# A nanobody interface with a Faecalibacterium S9 peptidase

The target was the peptidase S9 prolyl oligopeptidase catalytic domain-containing protein from Faecalibacterium sp. An77, possibly a single domain of it.

Target sequence: MRLRARRKVAKEIFIRDIFLSWYAKGINFRIDNIEKLIEWLKRETEGYDEIVTIGNSAGGYMAVICGCALHAKRIFSICGQFSLSHHNGHTATNPLLVKYGKEKFYENYRMIQKNTQIPVYYIYSHGVDHDCEQASYVEPLDNVRTIAVDSARHGKTLNPFDFPVLFSMEQEQLEGLFNAFAGRVVTADAVSIRIKGKIWLKKNKIMSKVVKIKTKFLYR

Starting nanobody, numbered sequentially rather than by an antibody scheme: QVQLQESGGGLVQPGGSLRLSCSASGSIYTILRMGWYRQALGKQRELVANIYNKGIANYIDSVKGRFTISRDNAKNMVYLQMNSLKPEDTAVYFCNARALTDPDDPDPYDYWGQGTQVTVSS

Co-folded model of the target and the binder:
């Protein structure tokens, strides 16, 4: 999961699930649960104007939790989970989650329901049945926008060079992009073409500072 | 409690068409997926097609291009348009819904209809 706080100079916080527990065991021995992680992130983001949370798979699951708890401007999830309930296909067939079967996980779709002011931008692999099921928890919600990508691989969705541009888009551009692809399965290339069109329109604005996005997102 | 009611089965000649319908009723918070399964005499029940809330559909290979699944979320209905029917399509067709019945219970469960017979006579 990646957290980005912004004031005039971007701050980027990178949070890894080193215990493979969907962050239930936190991120280290001091911050060893989700509540402590949220508390720590609240301190680290104090004094910033906008927070954006971004994550893939387990990071996407955590991006929702943190985004709602920190009152993020927007949330991005790529193939992330919205429920780790024991009977859904993702959780029931994942040996790592079966191992933690007694842990009480967050039900992210309920957090999204309670935070209707926060838009959630979800991108997922249509050829992965468990990703489709996860998407279906939230697709009826008014503050969730989805792009279903023609991919049979969990976590492989858009062209990797498009993500930095996507995460930097203004809300109007994001709404236009996601609305253009709503209700259909699309290719990564089709999305790339549309993203390039949005960059051209942005050139007419005065830019006081360039946001540097670290390009070391490892997409797995 | 979710109840599913199928209709539209029957007898048809090879190359013909049928349209199956299924309505879902009862205590429904959200239906994650609807689908059609079939069971031929002496065989196990198999998936035919399913469809998620945004209308994105999946099919088994043997029916691709011939069958179309569609869904009306406002009415909690799912349809299976079956074209170019073959004797191999003869089976009892079961409607399925995987649903949440309570917003406080995130565990989905599968609900099944009683089935409708489709017979393709040669």
């Amino acid at each position: 999961m990646r957290l980005r706080a912004r004031r005039k100079v971007a701050k980027e916080i990178f949070i890894r699930d080193i215990f493979l527990s969907w962050y239930a065991k936190g991120i280290n021995f001091r911050i060893d649960n989700i509540e402590k992680l949220i508390e720590w992130l609240k301190r680290e983001t104090e004094g910033y104007d906008e927070i954006v949370t971004i994550g893939n798979s387990a990071g996407g699951y955590m991006a929702v939790i943190c985004g709602c708890a920190l009152h993020a401007k927007r949330i991005f999830s790529i193939c992330g989970q919205f429920s780790l309930s024991h009977h859904n296909g993702h959780t029931a067939t994942n040996p790592l989650l079966v191992k933690y079967g007694k842990e009480k996980f967050y039900e992210n779709y309920r957090m999204i329901q309670k935070n209707t002011q926060i838009p959630v931008y979800y991108i997922y692999s249509h050829g992965v049945d468990h990703d489709c099921e996860q998407a279906s928890y939230v697709e009826p919600l008014d503050n969730v926008r989805t792009i279903a990508v023609d991919s049979a691989r969990h976590g492989k969705t858009l062209n990797p060079f498009d993500f930095p541009v996507l995460f930097s888009m203004e809300q109007e551009q994001l709404e236009g992009l996601f609305n253009a692809f709503a209700g259909r399965v699309v290719t990564a290339d089709a999305v790339s073409i549309r993203i390039k069109g949005k960059i051209w329109l942005k050139k007419n604005k005065i830019m006081s500072k360039v946001v540097k996005i670290k390009t070391k997102f490892l997409y797995r | 409690q979710v109840q599913l009611q199928e209709s539209g089965g029957g007898l048809v000649q090879p190359g013909g068409s049928l349209r199956l319908s299924c309505s879902a009723s009862g205590s429904i918070y959200t239906i994650l997926r609807m689908g059609w399964y079939r069971q031929a005499l002496g065989k196990q029940r198999e998936l035919v097609a399913n469809i998620y809330n945004k209308g994105i559909a999946n099919y088994i290979d043997s029916v691709k291009g011939r069958f179309t699944i569609s869904r009306d979320n406002a009415k909690n209905m799912v349809y299976l348009q079956m074209n170019s029917l073959k004797p191999e399509d003869t089976a009892v067709y079961f409607c399925n819904a995987r649903a949440l019945t309570d917003p406080d219970d995130p565990d989905p469960y599968d609900y099944w209809g009683q089935g409708t017979q489709v017979t393709v006579s040669s």

All structures were predicted, and every binding outcome was computed from them rather than measured.

## The target loops at H87 and H126

The first variant carried P108A in the binder's CDR3, where the proline rested against H87 and N88 in a target loop. Where this mutation was made, predicted affinity slipped. The variant could not be placed on the target with confidence, so its contacts were unknown. Alanine may have given up the ring's contact surface without offering anything in exchange.

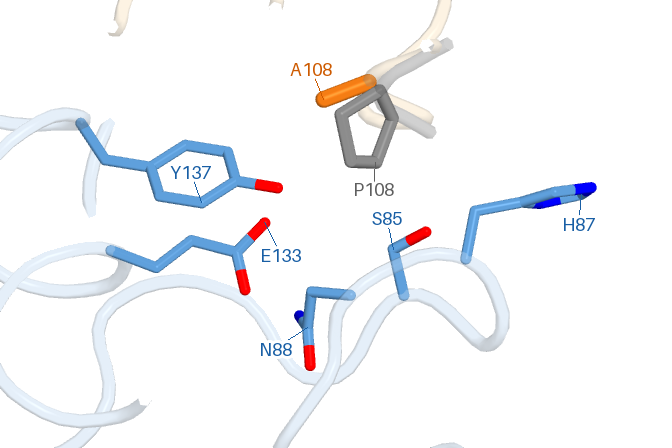
P108A near target H87 and N88, with the old side chain in gray, the new one in orange and target residues in blue. Only one of the repeated predictions is pictured each time, with dashes for its possible hydrogen bonds; the text goes by what most predictions agree on, which may be fewer bonds.

I56L changed a CDR2 isoleucine that lay against target H126. The expectation from the model was that binding remained about the same, and the starting design stayed the current lead. Leucine kept the H126 contact and also reached target R184 and V185. The two side chains are alike in size and hydrophobicity, which probably made them interchangeable here.

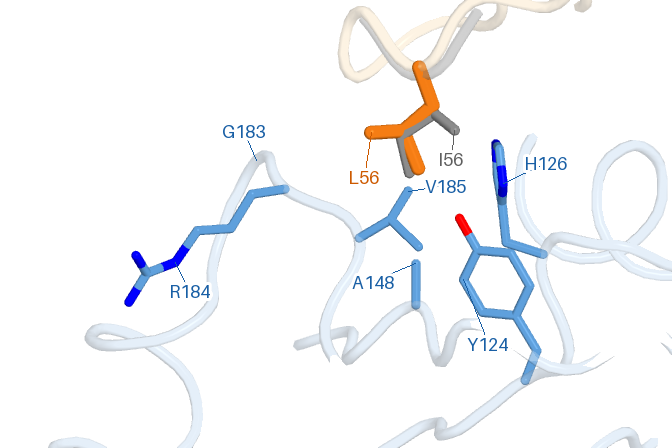
I56L among target H126, R184 and V185.

P108T put threonine in place of the binder proline beside target H87 and N88. It counted as a large downgrade to predicted binding. No reliable arrangement of the complex emerged. Threonine branches close to the backbone, and that shape may have fitted poorly at this point in the loop.

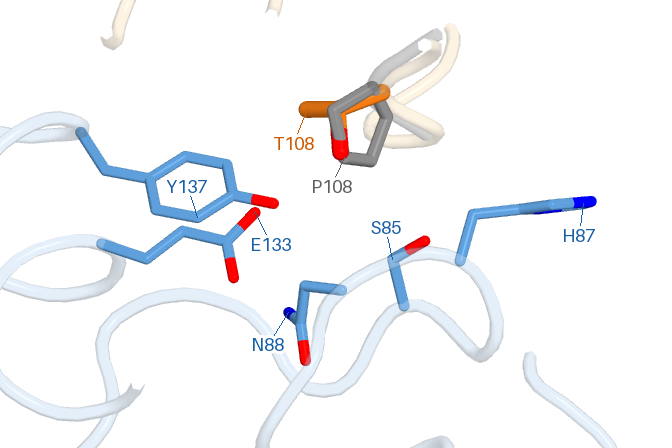
P108T beside target H87, N88 and Y137.

## Around target E139 and R110

N53H replaced a CDR2 asparagine that hydrogen-bonded to the backbone of target S136 and touched P140. In this mutant, predicted binding was greatly enhanced, and it became the current lead. Histidine lay against target E139 and P140 and made a backbone hydrogen bond with E139. Nearby, binder I56 gained contact with target G183 and R184, and binder N58 formed a hydrogen bond to target H126. The flat imidazole ring probably suited the surface by P140 and helped the rest of CDR2 settle against the target.

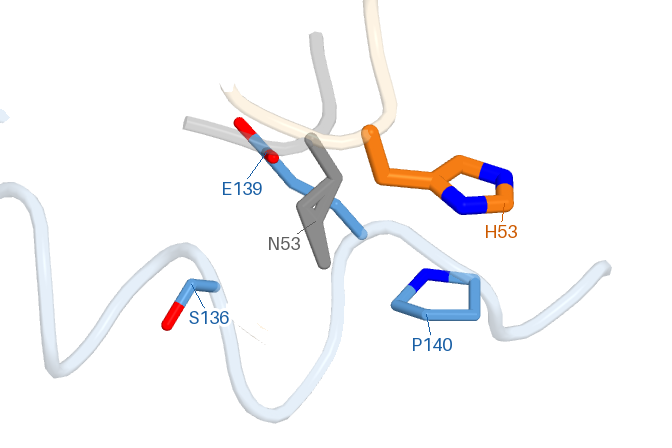
N53H with target S136, E139 and P140.

P103K altered a CDR3 proline that made a backbone hydrogen bond with target R110. With lysine there, computed affinity fell sharply. The binding geometry became too uncertain to interpret. Plausibly the proline had held the backbone in position, while lysine both loosened it and brought a positive charge toward the arginine.

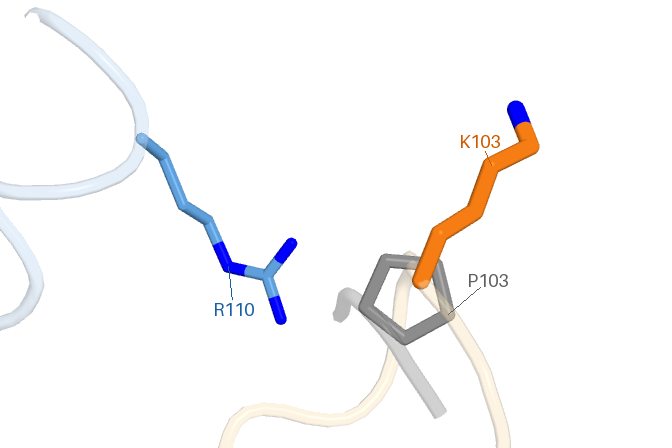
P103K next to target R110.

K54S shortened a CDR2 lysine that leaned on target E139. The prediction was that it strengthened binding, and the variant became the current lead, carrying N53H/K54S. Serine still touched E139. Binder I56 gained contact with target V185, while binder R98 lost its close packing with target E133. Although lysine beside glutamate looks attractive, the pair had shown no salt bridge, so a small polar residue may have served the site without the cost of ordering a long, flexible chain.

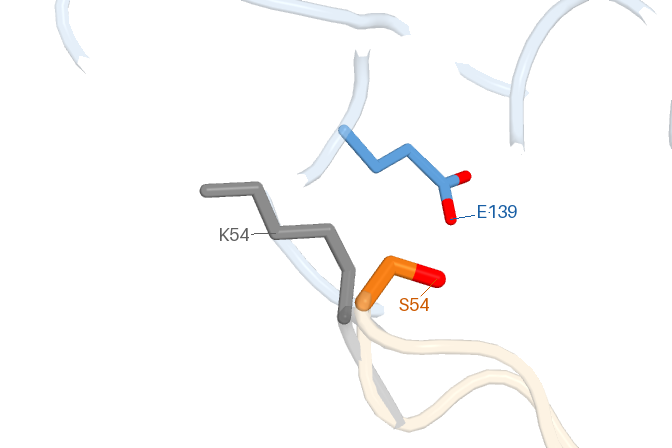
K54S beside target E139.

Y52T removed a CDR2 aromatic ring that, in the current lead, sat against C132 and S136 on a target helix. This amounted to a major downgrade in modelled binding. Threonine only grazed target E139. Other contacts disappeared too: binder S54 with target E139, binder N58 with target H126, and binder P108 with target N88. Threonine was probably too short to reach the helix and support the surrounding loop.

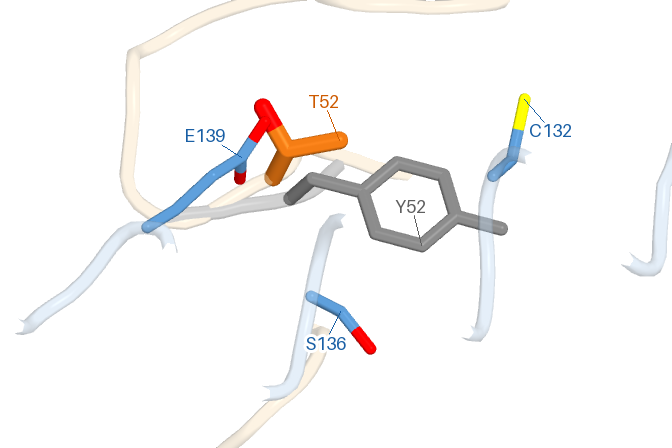
Y52T near target C132, S136 and E139.

## The surfaces beside target H87 and C132

P108F introduced a large aromatic side chain where the binder proline met target H87 and N88. The mutant's predicted binding was greatly diminished. There was no trustworthy model of the complex to inspect, but a phenyl ring may simply have needed more room than the site offered.

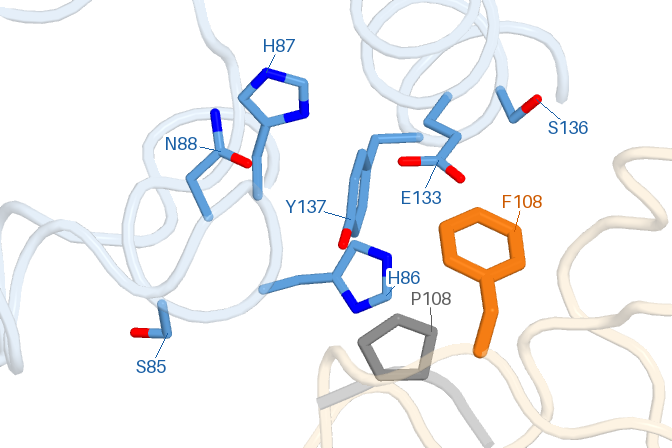
P108F among target H87, N88, E133 and Y137.

R98V replaced a CDR3 arginine that hydrogen-bonded to the backbone of target H87 and formed a salt bridge with target E133. Once this mutation was made, predicted affinity dropped steeply. The nanobody's position on the target was left unresolved. Valine has neither the reach, the charge nor the side-chain hydrogen-bond donors of arginine, so it presumably broke the link to both the loop and the helix.

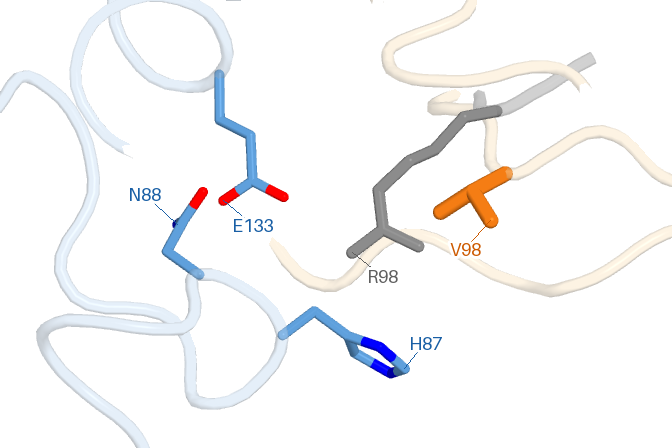
R98V with target H87, N88 and E133.

I56N made a polar residue of the binder isoleucine, which by now nestled among target H126, G183, R184 and V185. The calculation suggested that it weakened binding severely. The nanobody shifted, and asparagine lay against target H126 and C132, with a backbone hydrogen bond to H126. Binder Y52 moved from target S136 to D129 and E133, while binder H53 and S54 lost their contacts with target P140 and E139, respectively. Since leucine had been tolerated, the likely requirement was a nonpolar side chain able to cover the patch around R184.

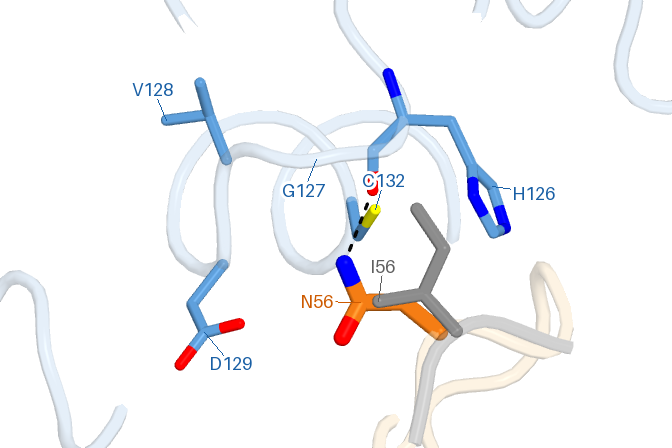
I56N near target H126, D129 and C132, with the old binder laid onto the new pose.

## CDR3 against target Y109

P106D placed an acid where a binder proline touched target S85, E107 and Y109 and made a backbone hydrogen bond with Y137. It was a downgrade to predicted binding. Aspartate kept contact with E107 and Y109, but its negative charge sat close to that of E107, and binder D104 lost a salt bridge with target R110. Repulsion between the acids was the likely cause, perhaps compounded by a less rigid loop.

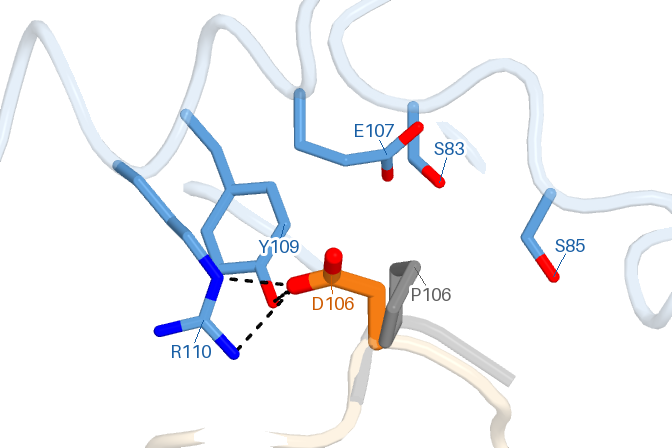
P106D near target S85, E107, Y109 and R110.

L100V trimmed a CDR3 leucine that touched both Y109 and Y137 of the target. In the mutant, computed binding was much diminished. Valine reached only Y137. Binder L32 gained contacts with target E133 and S136, but CDR2 lost its contacts from Y52 to target S136, S54 to E139 and I56 to G183. Hydrophobicity alone was evidently insufficient, and leucine's extra length was probably needed to reach Y109.

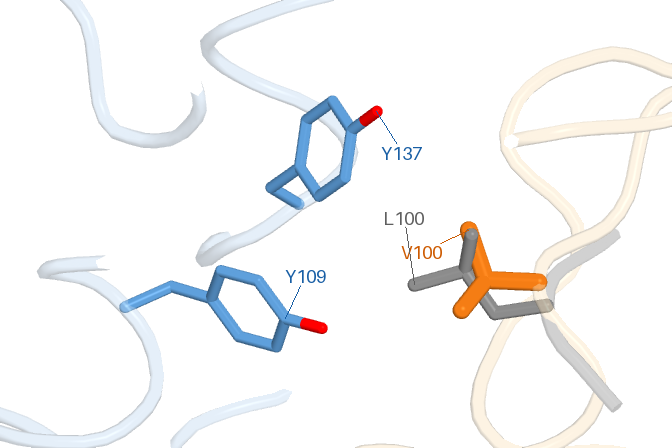
L100V with target Y109 and Y137.

## The target's E139 and H87 regions

H53V exchanged the binder histidine lying against target E139 and P140 for a branched aliphatic residue. With this mutation, modelled affinity fell a long way. Valine touched S136 and P140 but not E139, and binder R98 regained its packing with target E133. A short nonpolar side chain apparently could not cover the surface that the ring had.

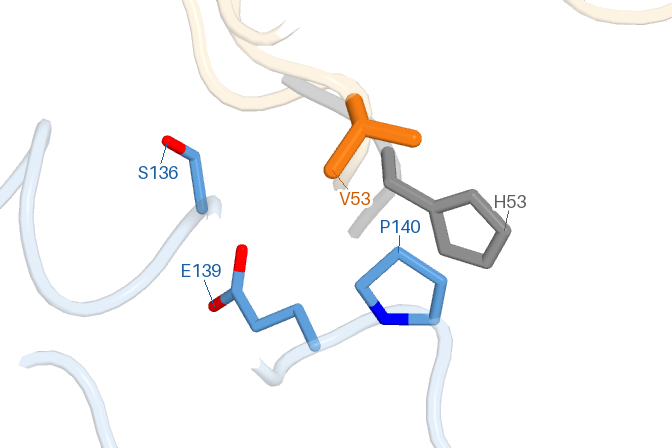
H53V against target S136, E139 and P140.

D107N neutralized a CDR3 aspartate that hydrogen-bonded to target S85 and H87 and rested against the histidine. The forecast was that binding stayed essentially unchanged, and the current lead was retained. Asparagine kept both kinds of contact with H87 but lost the bond to S85. This suggested that shape and hydrogen bonding to H87 mattered more than the negative charge.

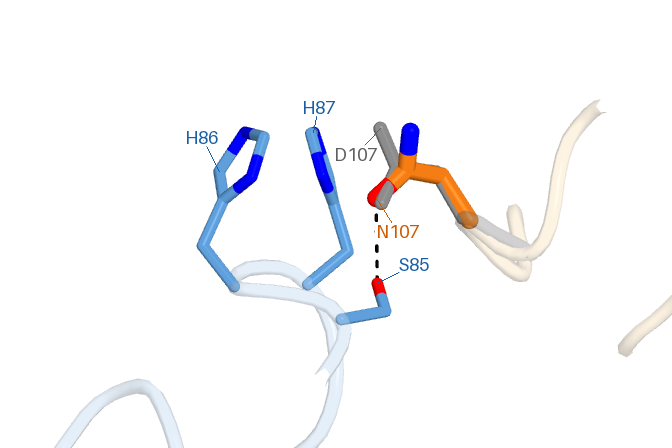
D107N beside target S85, H86 and H87.

H53Q put a flexible amide in place of the binder ring that contacted target E139 and P140. This was a steep downgrade to expected binding. Glutamine touched only P140. Despite small gains elsewhere, binder Y52 lost target S136, binder L100 lost target Y109, and binder D104 lost its salt bridge with target R110. With asparagine, valine and glutamine all predicted to be far inferior, histidine's advantage seemed to lie in its ring rather than in polarity or hydrophobicity alone.

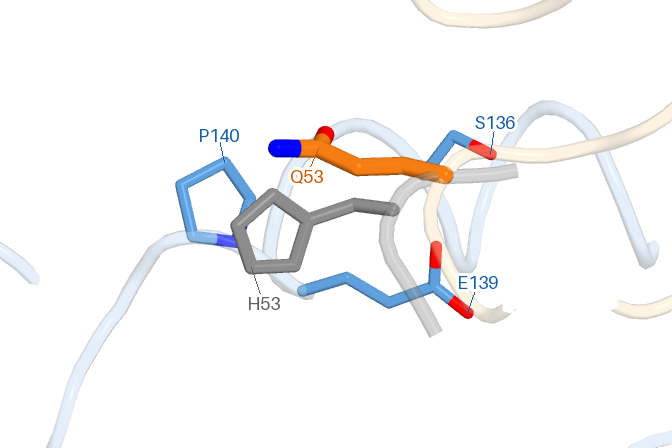
H53Q near target S136, E139 and P140.

Y52L substituted leucine for the binder tyrosine resting on target C132 and S136. The mutant's predicted binding was enhanced, and it became the current lead. Leucine lay against S136 and E139, and binder R33 gained a salt bridge with target D129 and contact with E133. Binder H53 made a backbone hydrogen bond with E139, although it and S54 no longer packed against that residue, and binder Y29 lost its hydrogen bond to target Q113. Leucine probably kept the reach to the helix that threonine had lacked, while freeing room for R33.

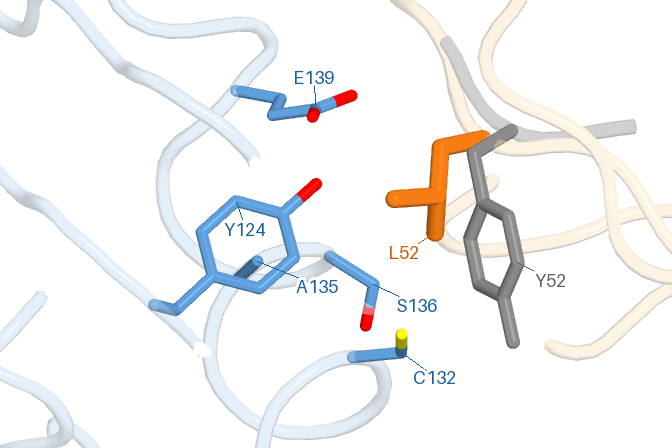
Y52L among target C132, S136 and E139.

P108S changed the binder proline, now lying against target H87 and Y137, to serine. Where this mutation was made, predicted affinity was about preserved, and the current lead stood. Serine touched Y137 and hydrogen-bonded to it, while binder R98 gained a hydrogen bond to target N88. These bonds may have offset the loss of the ring, using a hydroxyl that alanine lacked and without threonine's branching. Serine was tested on a different lead from those residues, however, so the comparison was imperfect.

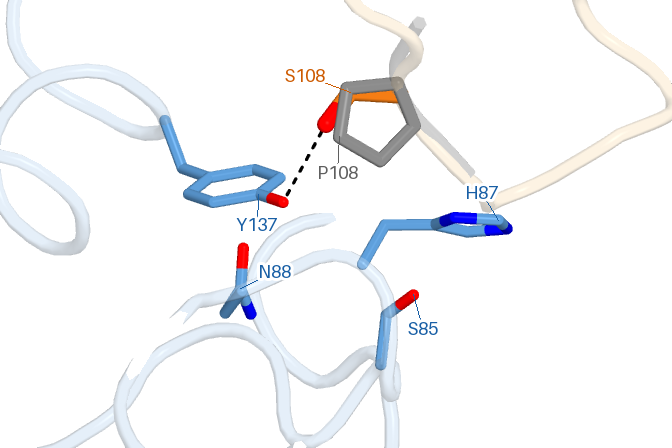
P108S with target H87, N88 and Y137.

## The interface as a whole

The best design carried Y52L/N53H/K54S, all in CDR2. It was predicted to bind far better than the starting nanobody, and its interface was modelled with confidence.

Final sequence: QVQLQESGGGLVQPGGSLRLSCSASGSIYTILRMGWYRQALGKQRELVANILHSGIANYIDSVKGRFTISRDNAKNMVYLQMNSLKPEDTAVYFCNARALTDPDDPDPYDYWGQGTQVTVSS

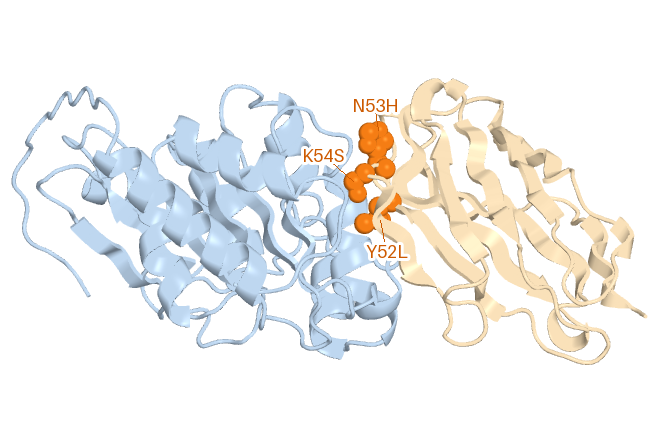
The final complex, with the target in pale blue, the binder in pale orange and the side chains that differ from the start as orange spheres.

In CDR2, the predictions favored a medium-sized hydrophobic residue at binder position 52 against target S136 and E139, histidine at 53 against P140, and serine at 54, which hydrogen-bonded to E139 in the final model. Position 56 suited isoleucine or leucine near target R184. Binder R33 paired with target D129, and binder N58 hydrogen-bonded to target H126, though neither was mutated.

In CDR3, they favored arginine at 98 to reach the backbone of target H87, leucine at 100 to reach target Y109, and prolines at 103 and 106 near target R110 and E107. Position 107 accepted aspartate or asparagine against H87, and position 108 accepted proline or serine beside Y137.

The predictions argued against cutting the reach of binder positions 52, 98 or 100, replacing the ring at 53 with valine or an amide, making 56 polar, and using alanine, threonine or phenylalanine at 108. They also disfavored bringing like charges together, whether a lysine near target R110 or an aspartate near target E107.